# Nanobody swaps against acyloxyacyl hydrolase from Thalassotalea euphylliae

Target sequence: MKNSKRLALPSTLLAMSVISSVMSPLSIADTFTGQTASIGVSNWGIFDSSTTEAFFVQYDYHTLATLYDVKPTLMFMSDVDGNQYYALGANRYWQVTPNITAGFGFSAGYLKHTEELGDNIEFYSRFIARYHFNAEQAVKFEFGHISNAGFGDINPGSENVALSYEWSF

Starting nanobody, numbered sequentially along the chain: QVQLVESGGGLVQSGDSLRLSCTASGRPIENFRVGWYRQAPGKRRELVADIDILGDANYADSVKGRFTISRDNTKDTVYLQMNSLKPEDTAVYYCNALDLADRESYWGKGTQVTVSS

Predicted structure:
Amino acid sequence: MKNSKRLALPSTLLAMSVISSVMSPLSIADTFTGQTASIGVSNWGIFDSSTTEAFFVQYDYHTLATLYDVKPTLMFMSDVDGNQYYALGANRYWQVTPNITAGFGFSAGYLKHTEELGDNIEFYSRFIARYHFNAEQAVKFEFGHISNAGFGDINPGSENVALSYEWSF
Amino acid sequence: QVQLVESGGGLVQSGDSLRLSCTASGRPIENFRVGWYRQAPGKRRELVADIDILGDANYADSVKGRFTISRDNTKDTVYLQMNSLKPEDTAVYYCNALDLADRESYWGKGTQVTVSS
């Protein structure tokens, strides 16, 4: 039986649509160096019985044309339980439509637990979609996976969704 | 790395037409949003027209109906056709290419357009 009851998100989707309509892409004004900063929130364990919320900041460096057009990236994340993740990685983006870019990223980092410090190397992979309000500002959605890639006896992994604001400088 | 070279500028009379060209090298122009900007002495650089990767164009009010922007991705070139030129169109015209995926923009060195009355 097909479930036709859906979550109504008309206010949020409508607000984002109106904001997008008002923020014209004609605002290209200055030279951009390829660096970006992001701040956002993430929800981990979205396919699990319990979830954890976190905030994160992320910095992307210039595109390295000599290294497959990747952008080196730094990330810090802290969840509500005080677990912290410090990671270095790479993002790669491509144009999809005039205002949407997509990407893929991979990072390796240190996950500091409040309770246990062993087996703390974690890898974070993600698909990224960005909606660009203009040349300087975008909203960024990520769907990702964090795990230790089998460096322990058990590797359950966790998936996340993330929403962040990104700006160029 | 991308280099942009503008051409087609010059001295013309009021009412004349000019076509500016912006040719890219280094990377295909098809992946860029391209804009023409102009700067008159003592004024801020202003957007004249731009064209996105799908070929949809936008224009400043002061040039609507007189200027047309177009792109030819096979020649890595974006054009600005300027008709019915006025003395107030006198400026250095610059091409800008924006790569939203990499968050990078590139500017040409500009080409002078002078419209005498």
């Amino acid at each position: 039986m097909k479930n036709s009851k859906r979550l109504a998100l008309p206010s949020t989707l409508l607000a984002m649509s109106v904001i997008s309509s008002v923020m014209s892409p004609l605002s290209i004004a200055d030279t951009f160096t390829g660096q970006t900063a992001s701040i956002g929130v993430s929800n981990w364990g979205i396919f699990d019985s319990s979830t954890t919320e976190a905030f994160f900041v992320q910095y992307d460096y210039h595109t390295l044309a000599t290294l497959y057009d990747v952008k080196p990236t730094l990330m810090f994340m802290s969840d509500v339980d005080g677990n912290q993740y410090y990671a270095l990685g790479a993002n790669r983006y491509w144009q999809v439509t005039p205002n949407i870019t997509a990407g893929f990223g991979f990072s390796a980092g240190y996950l500091k637990h409040t309770e246990e410090l062993g087996d703390n190397i974690e890898f974070y992979s993600r698909f990224i979609a960005r909606y660009h309000f203009n040349a300087e500002q975008a909203v960024k959605f990520e769907f990702g996976h964090i795990s230790n890639a089998g460096f322990g006896d058990i590797n359950p992994g966790s998936e996340n969704v993330a929403l962040s604001y990104e700006w160029s400088f | 790395q991308v280099q942009l070279v503008e051409s087609g500028g010059g001295l013309v009379q009021s009412g004349d037409s000019l076509r500016l060209s912006c040719t890219a090298s280094g990377r295909p122009i098809e992946n860029f949003r391209v804009g023409w900007y102009r700067q008159a002495p003592g004024k801020r650089r202003e957007l004249v027209a731009d064209i996105d990767i799908l070929g949809d164009a936008n224009y400043a009010d002061s040039v609507k109906g007189r200027f047309t922007i177009s792109r030819d991705n096979t020649k890595d070139t974006v054009y600005l056709q300027m008709n019915s030129l006025k003395p107030e169109d006198t400026a250095v015209y610059y091409c800008n290419a924006l790569d939203l995926a990499d968050r990078e923009s590139y500017w040409g060195k500009g080409t002078q357009v002078t419209v005498s009355s």

All structures here are predicted, and every effect on binding is computed from them rather than measured.

## Asp102 to Ser

What happens when the binder's CDR3 residue Asp102 becomes Ser? The variant is predicted to bind far worse. Asp102 packs and hydrogen-bonds with target Thr63, while its backbone bonds to target Lys71. With Ser, no reliable complex emerges, perhaps because it fills too little of this space.

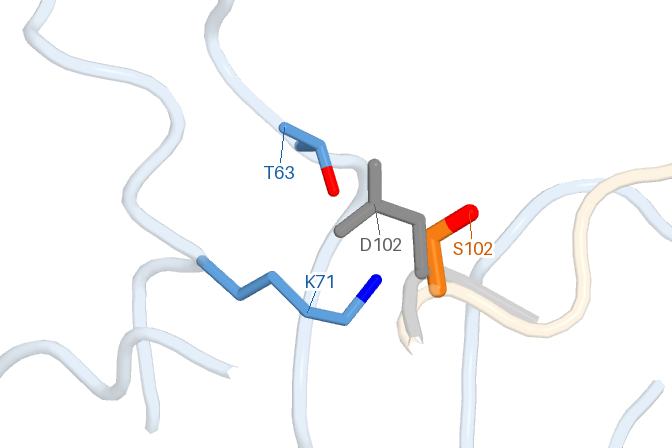
Asp102 to Ser on the earlier pose near target Thr63 and Lys71, with the old side chain gray, the new orange and the target blue. Only one of the repeated predictions is pictured each time, with dashes for its possible hydrogen bonds; some don't hold up in repeat predictions, and the text doesn't count them.

## Leu100 to Lys

How does Lys fare in place of CDR3 Leu100? Computed binding goes down sharply. Leu100 rests against target His132, whereas the variant finds no convincing placement. A flexible, charged chain probably substitutes poorly for compact hydrophobic packing.

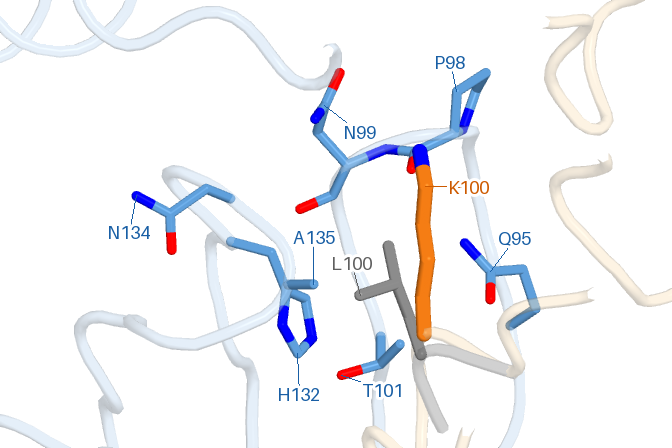
Leu100 to Lys on the earlier pose, near target Pro98, His132 and Ala135.

## Asn58 to Thr, Asn96 to Ser and Asp102 to Asn

What do these swaps in CDR2 and CDR3 do together? The modelled interface improves, and this variant becomes the current lead, carrying all three forward. Position 58 makes no lasting contact either way, Ser96 newly grazes target Ile28, and Asn102 keeps Asp's contacts with target Thr63 and Lys71. Removing a charge while keeping the shape may help, but no swap can be credited individually.

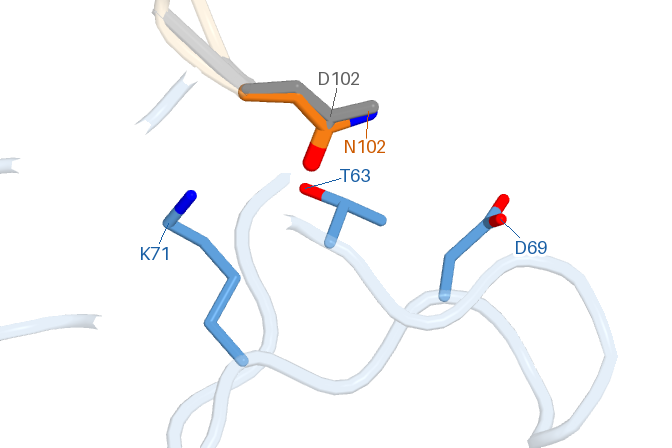
Asp102 to Asn beside target Thr63, Asp69 and Lys71.

## Ser96 to Asp

What if the binder's Ser96 becomes Asp? The swap is computed to be strongly unfavorable. Ser96 only brushes target Ile28, yet with Asp the binding arrangement becomes uncertain. A charge beside that hydrophobic side chain may be costly.

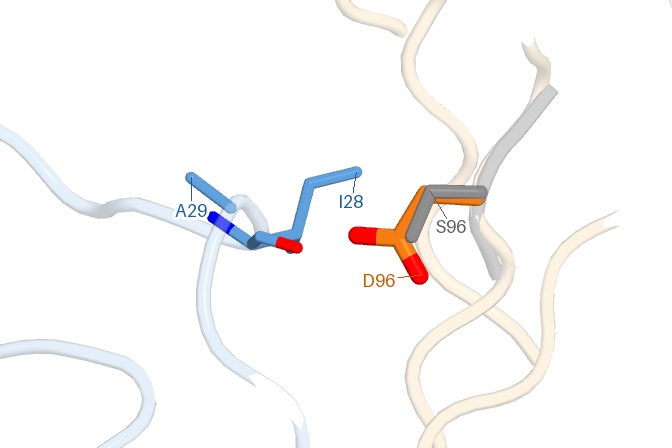
Ser96 to Asp on the earlier pose, near target Ile28 and Ala29.

## Glu104 to Leu

What follows from replacing CDR3 Glu104 with Leu? The modelled interface deteriorates badly. Glu104 lightly touches target loop residues Phe32, Thr33, Gly34 and Thr63, and the Leu variant has no dependable pose. Such faint contacts do not explain so large a loss.

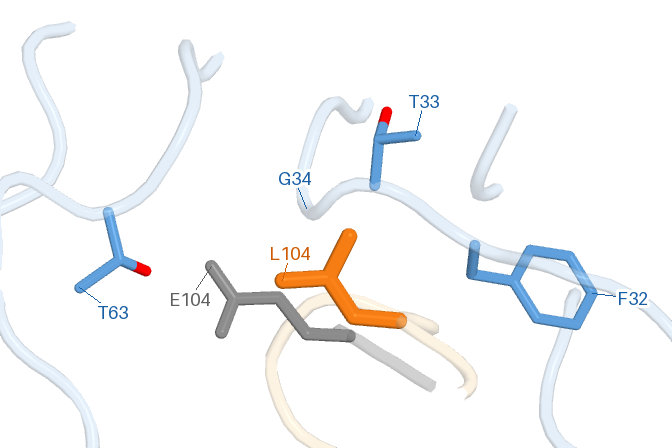
Glu104 to Leu on the earlier pose, near target Phe32, Thr33, Gly34 and Thr63.

## Asp52 to Ser, Ser96 to Ile and Ala101 to Trp

How does the binder respond to this trio? It is predicted to bind much worse, with no credible docking. In the current lead, CDR2 Asp52 packs against target Pro98, and Ser96 skims target Ile28. CDR3 Ala101 nestles against target Tyr93 and Trp94, its backbone bonded to target Arg130. Trp could crowd that spot, though the other swaps may contribute.

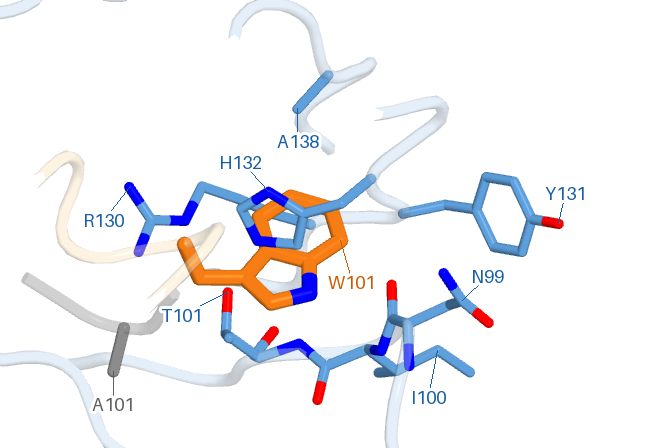
Ala101 to Trp on the earlier pose, near target Thr101, Arg130 and His132.

## Arg33 to Pro, Asp50 to His and Glu104 to Pro

What comes of one swap in each CDR? Computed binding falls steeply, and the nanobody's placement is unresolved. In the current lead, Arg33 packs against target Ile28, Asp50 grazes it, and Glu104 skirts the target loop around Gly34. Proline restricts the backbone and lacks an amide hydrogen, so either Pro might distort its loop, but the cause is not isolated.

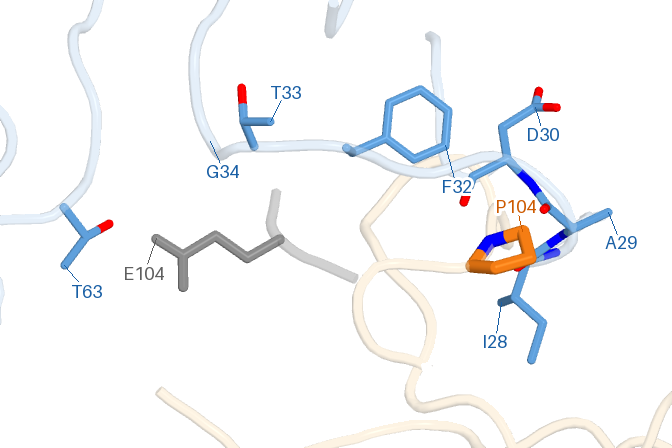
Glu104 to Pro on the earlier pose, near target Phe32, Thr33, Gly34 and Thr63.

## Arg27 to His, Val34 to Lys and Leu100 to Trp

Where do two CDR1 swaps and one in CDR3 leave the binder? Together they are computed to be highly unfavorable, yielding no trustworthy complex. Beforehand, Arg27 just reaches target Asp69, Val34 has no stable target contact, and Leu100 leans on target His132. Lys34 may put a charge into the nanobody's core, or Trp100 may be too bulky.

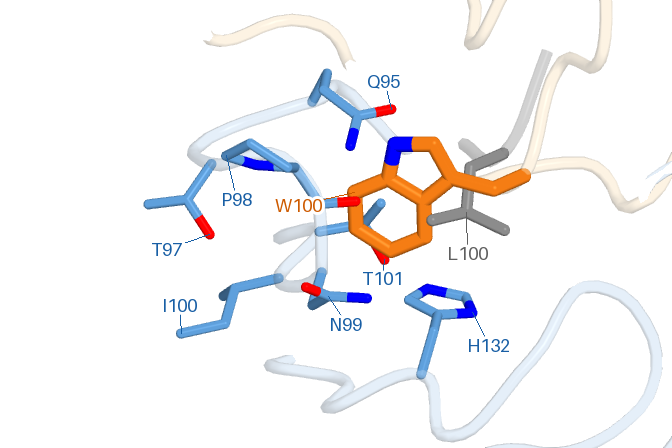
Leu100 to Trp on the earlier pose, near target Gln95, Pro98 and His132.

## Ala101 to Met

What does Met do in place of the binder's Ala101? The modelled interface deteriorates greatly. The nanobody shifts, and Met101 merely brushes target Gln95, giving up Ala's packing with target Tyr93 and Trp94 and its backbone bond to target Arg130. Together with the Trp variant, this suggests room for only a small side chain against these strands.

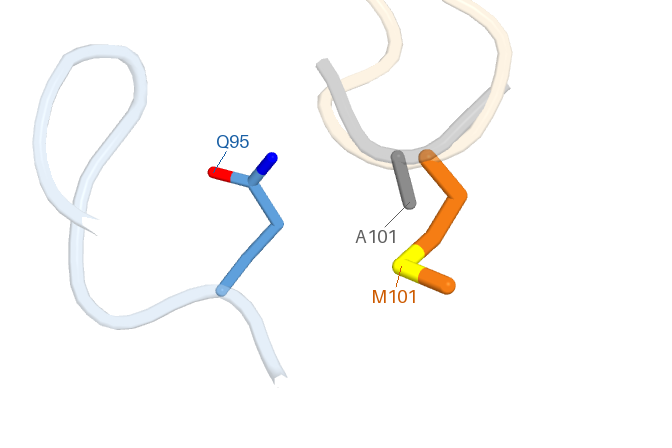
Ala101 to Met near target Gln95, with the old binder overlaid on the new pose.

## Arg33 to Tyr, Ser96 to Leu and Glu104 to Thr

How do these three binder swaps combine? The variant is predicted to bind far worse and has no well-defined pose. The original residues all meet the target's loop from Ile28 to Gly34: Arg33 by packing, Ser96 and Glu104 only lightly. That stretch may be sensitive to reshaping, but no single swap can be blamed.

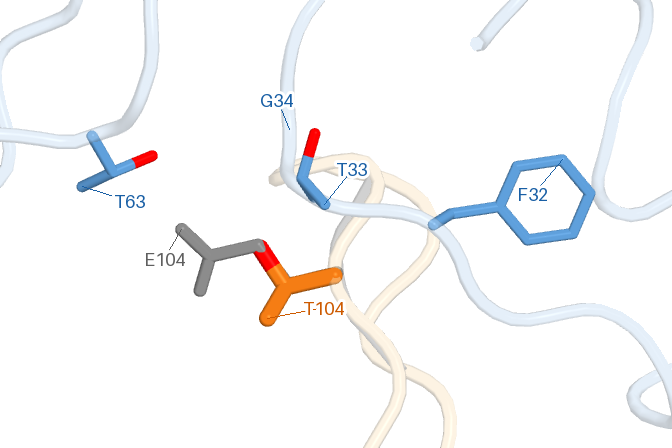
Glu104 to Thr on the earlier pose, near target Phe32, Thr33, Gly34 and Thr63.

## Asn102 to Leu

What happens with Leu at binder position 102? Computed binding stays about level, and the current lead keeps Asn. Leu loses the hydrogen bond to target Thr63 but retains the packing there and the backbone bond to target Lys71. Asp, Asn and Leu are similar in size and all branch at the gamma carbon, so shape seems more important than polarity.

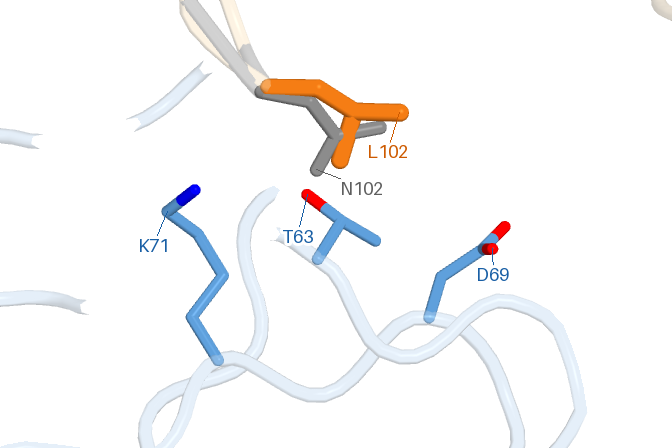
Asn102 to Leu beside target Thr63, Asp69 and Lys71.

## Val34 to Met

What about changing CDR1 Val34 to Met? This variant is predicted to bind better and becomes the current lead. Neither residue touches the target consistently, but binder Asn31 gains packing against target Gln95. Met may fill the nanobody's interior differently and so reposition CDR1, an indirect effect.

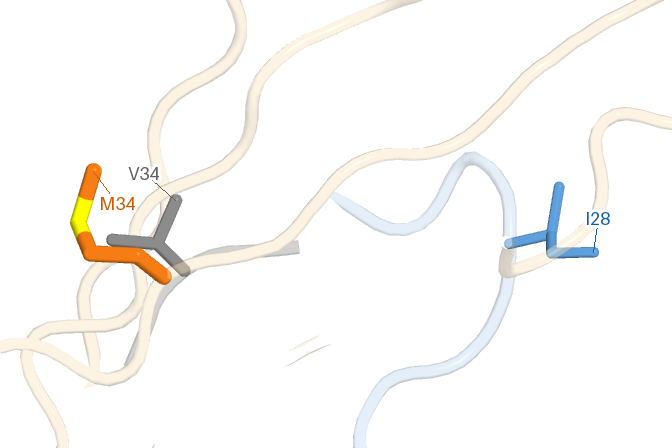
Val34 to Met, shown with target Ile28.

## Ile53 to Thr

How does Thr compare with Ile at CDR2 position 53? Computed binding goes down by a wide margin. Ile53 packs against target Gln95, Thr97 and Pro98, whereas Thr only grazes Pro98. The nanobody moves, and binder Ser105 loses its hydrogen bonds to the backbone of target Phe32. Ile's larger nonpolar surface probably helps hold the whole binder in position.

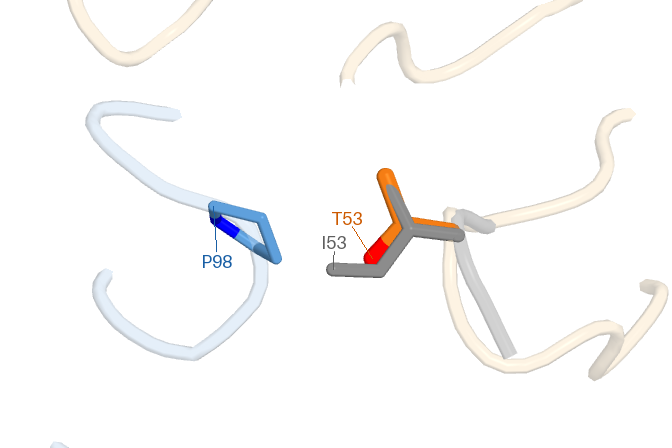
Ile53 to Thr near target Pro98, with the old binder overlaid on the new pose.

## Asn102 to Thr

What if the binder's Asn102 becomes Thr? The modelled interface deteriorates severely. Asn's contacts with target Thr63 and Lys71 give way to an uncertain arrangement. Thr can hydrogen-bond, but it is shorter and branches next to the backbone, which again points to shape.

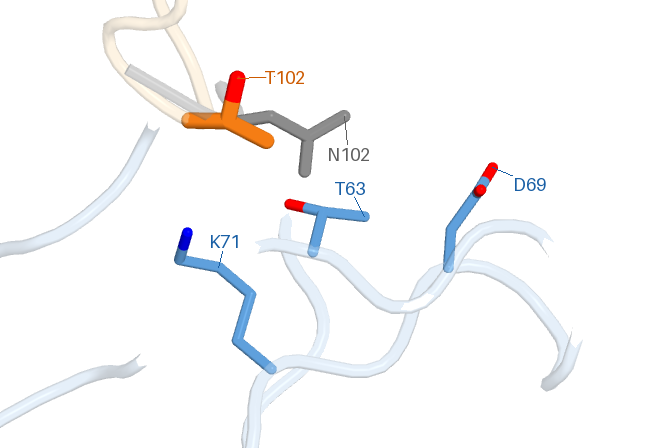
Asn102 to Thr on the earlier pose, near target Thr63, Asp69 and Lys71.

## Ser96 to Asp, Leu98 to Val and Asn102 to Phe

What do these three CDR3 swaps produce? The combination is computed to be very unfavorable, with no reliable docking. In the current lead, Ser96 has no persistent target contact, Leu98 packs against target Ala135, and Asn102 meets target Thr63 and Lys71. Asp96 alone sharply lowers computed binding in an earlier variant, so little can be concluded about Val or Phe.

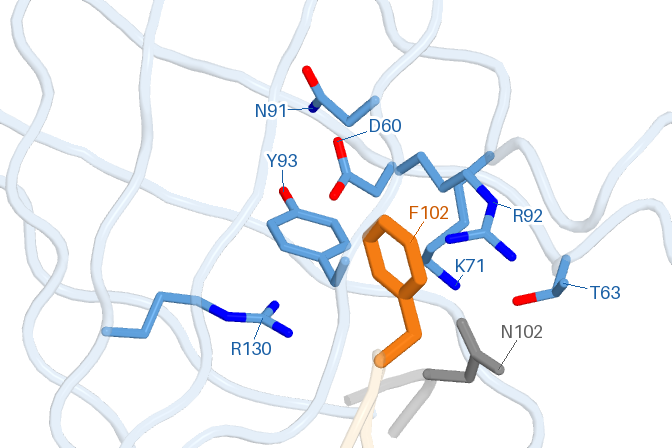
Asn102 to Phe on the earlier pose, near target Thr63, Lys71 and Tyr93.

## Asn102 to Arg

How does Arg fare at binder position 102? The variant is predicted to bind much worse. Where Asn fits against target Thr63 and Lys71, Arg gives no convincing complex. It is probably too long, and its positive charge may be unwelcome near Lys71.

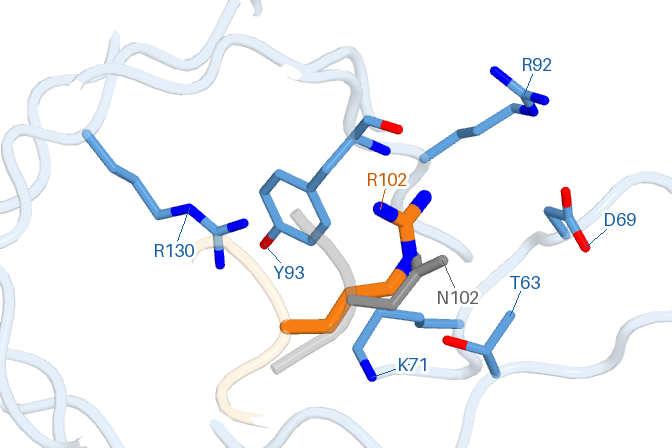
Asn102 to Arg on the earlier pose, near target Thr63, Lys71 and Arg130.

## What this target wants from a binder

The best design overall carries Val34 to Met, Asn58 to Thr, Asn96 to Ser and Asp102 to Asn. It is predicted to bind far better than the starting nanobody, with a confidently modelled interface.

Final sequence: QVQLVESGGGLVQSGDSLRLSCTASGRPIENFRMGWYRQAPGKRRELVADIDILGDATYADSVKGRFTISRDNTKDTVYLQMNSLKPEDTAVYYCSALDLANRESYWGKGTQVTVSS

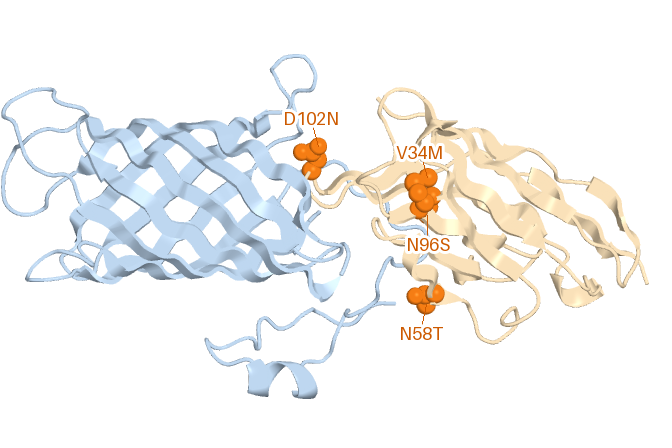
The whole final complex, with the target pale blue, the binder pale orange and side chains that differ from the start as orange spheres.

CDR3 carries most of the interface. The predictions favor hydrophobic Leu100 against target His132, small Ala101 against target Tyr93 and Trp94, and a medium, gamma-branched residue such as Asn or Leu at 102 against target Thr63. Binder Arg103, never varied, forms a salt bridge with target Glu166 and hydrogen bonds with target Gly34, Glu136 and Ser168, while binder Ser105 bonds to the backbone of target Phe32.

Elsewhere on the binder, the predictions favor nonpolar Ile53, which joins Asp52 and Leu54 around target Pro98, and Met34 as likely support for CDR1. They also favor keeping Ser96 and Glu104, despite their sparse contacts. They argue against Thr at 53, Asp at 96, Lys at 100, bulk at 101, Ser, Thr or Arg at 102, and Leu at 104.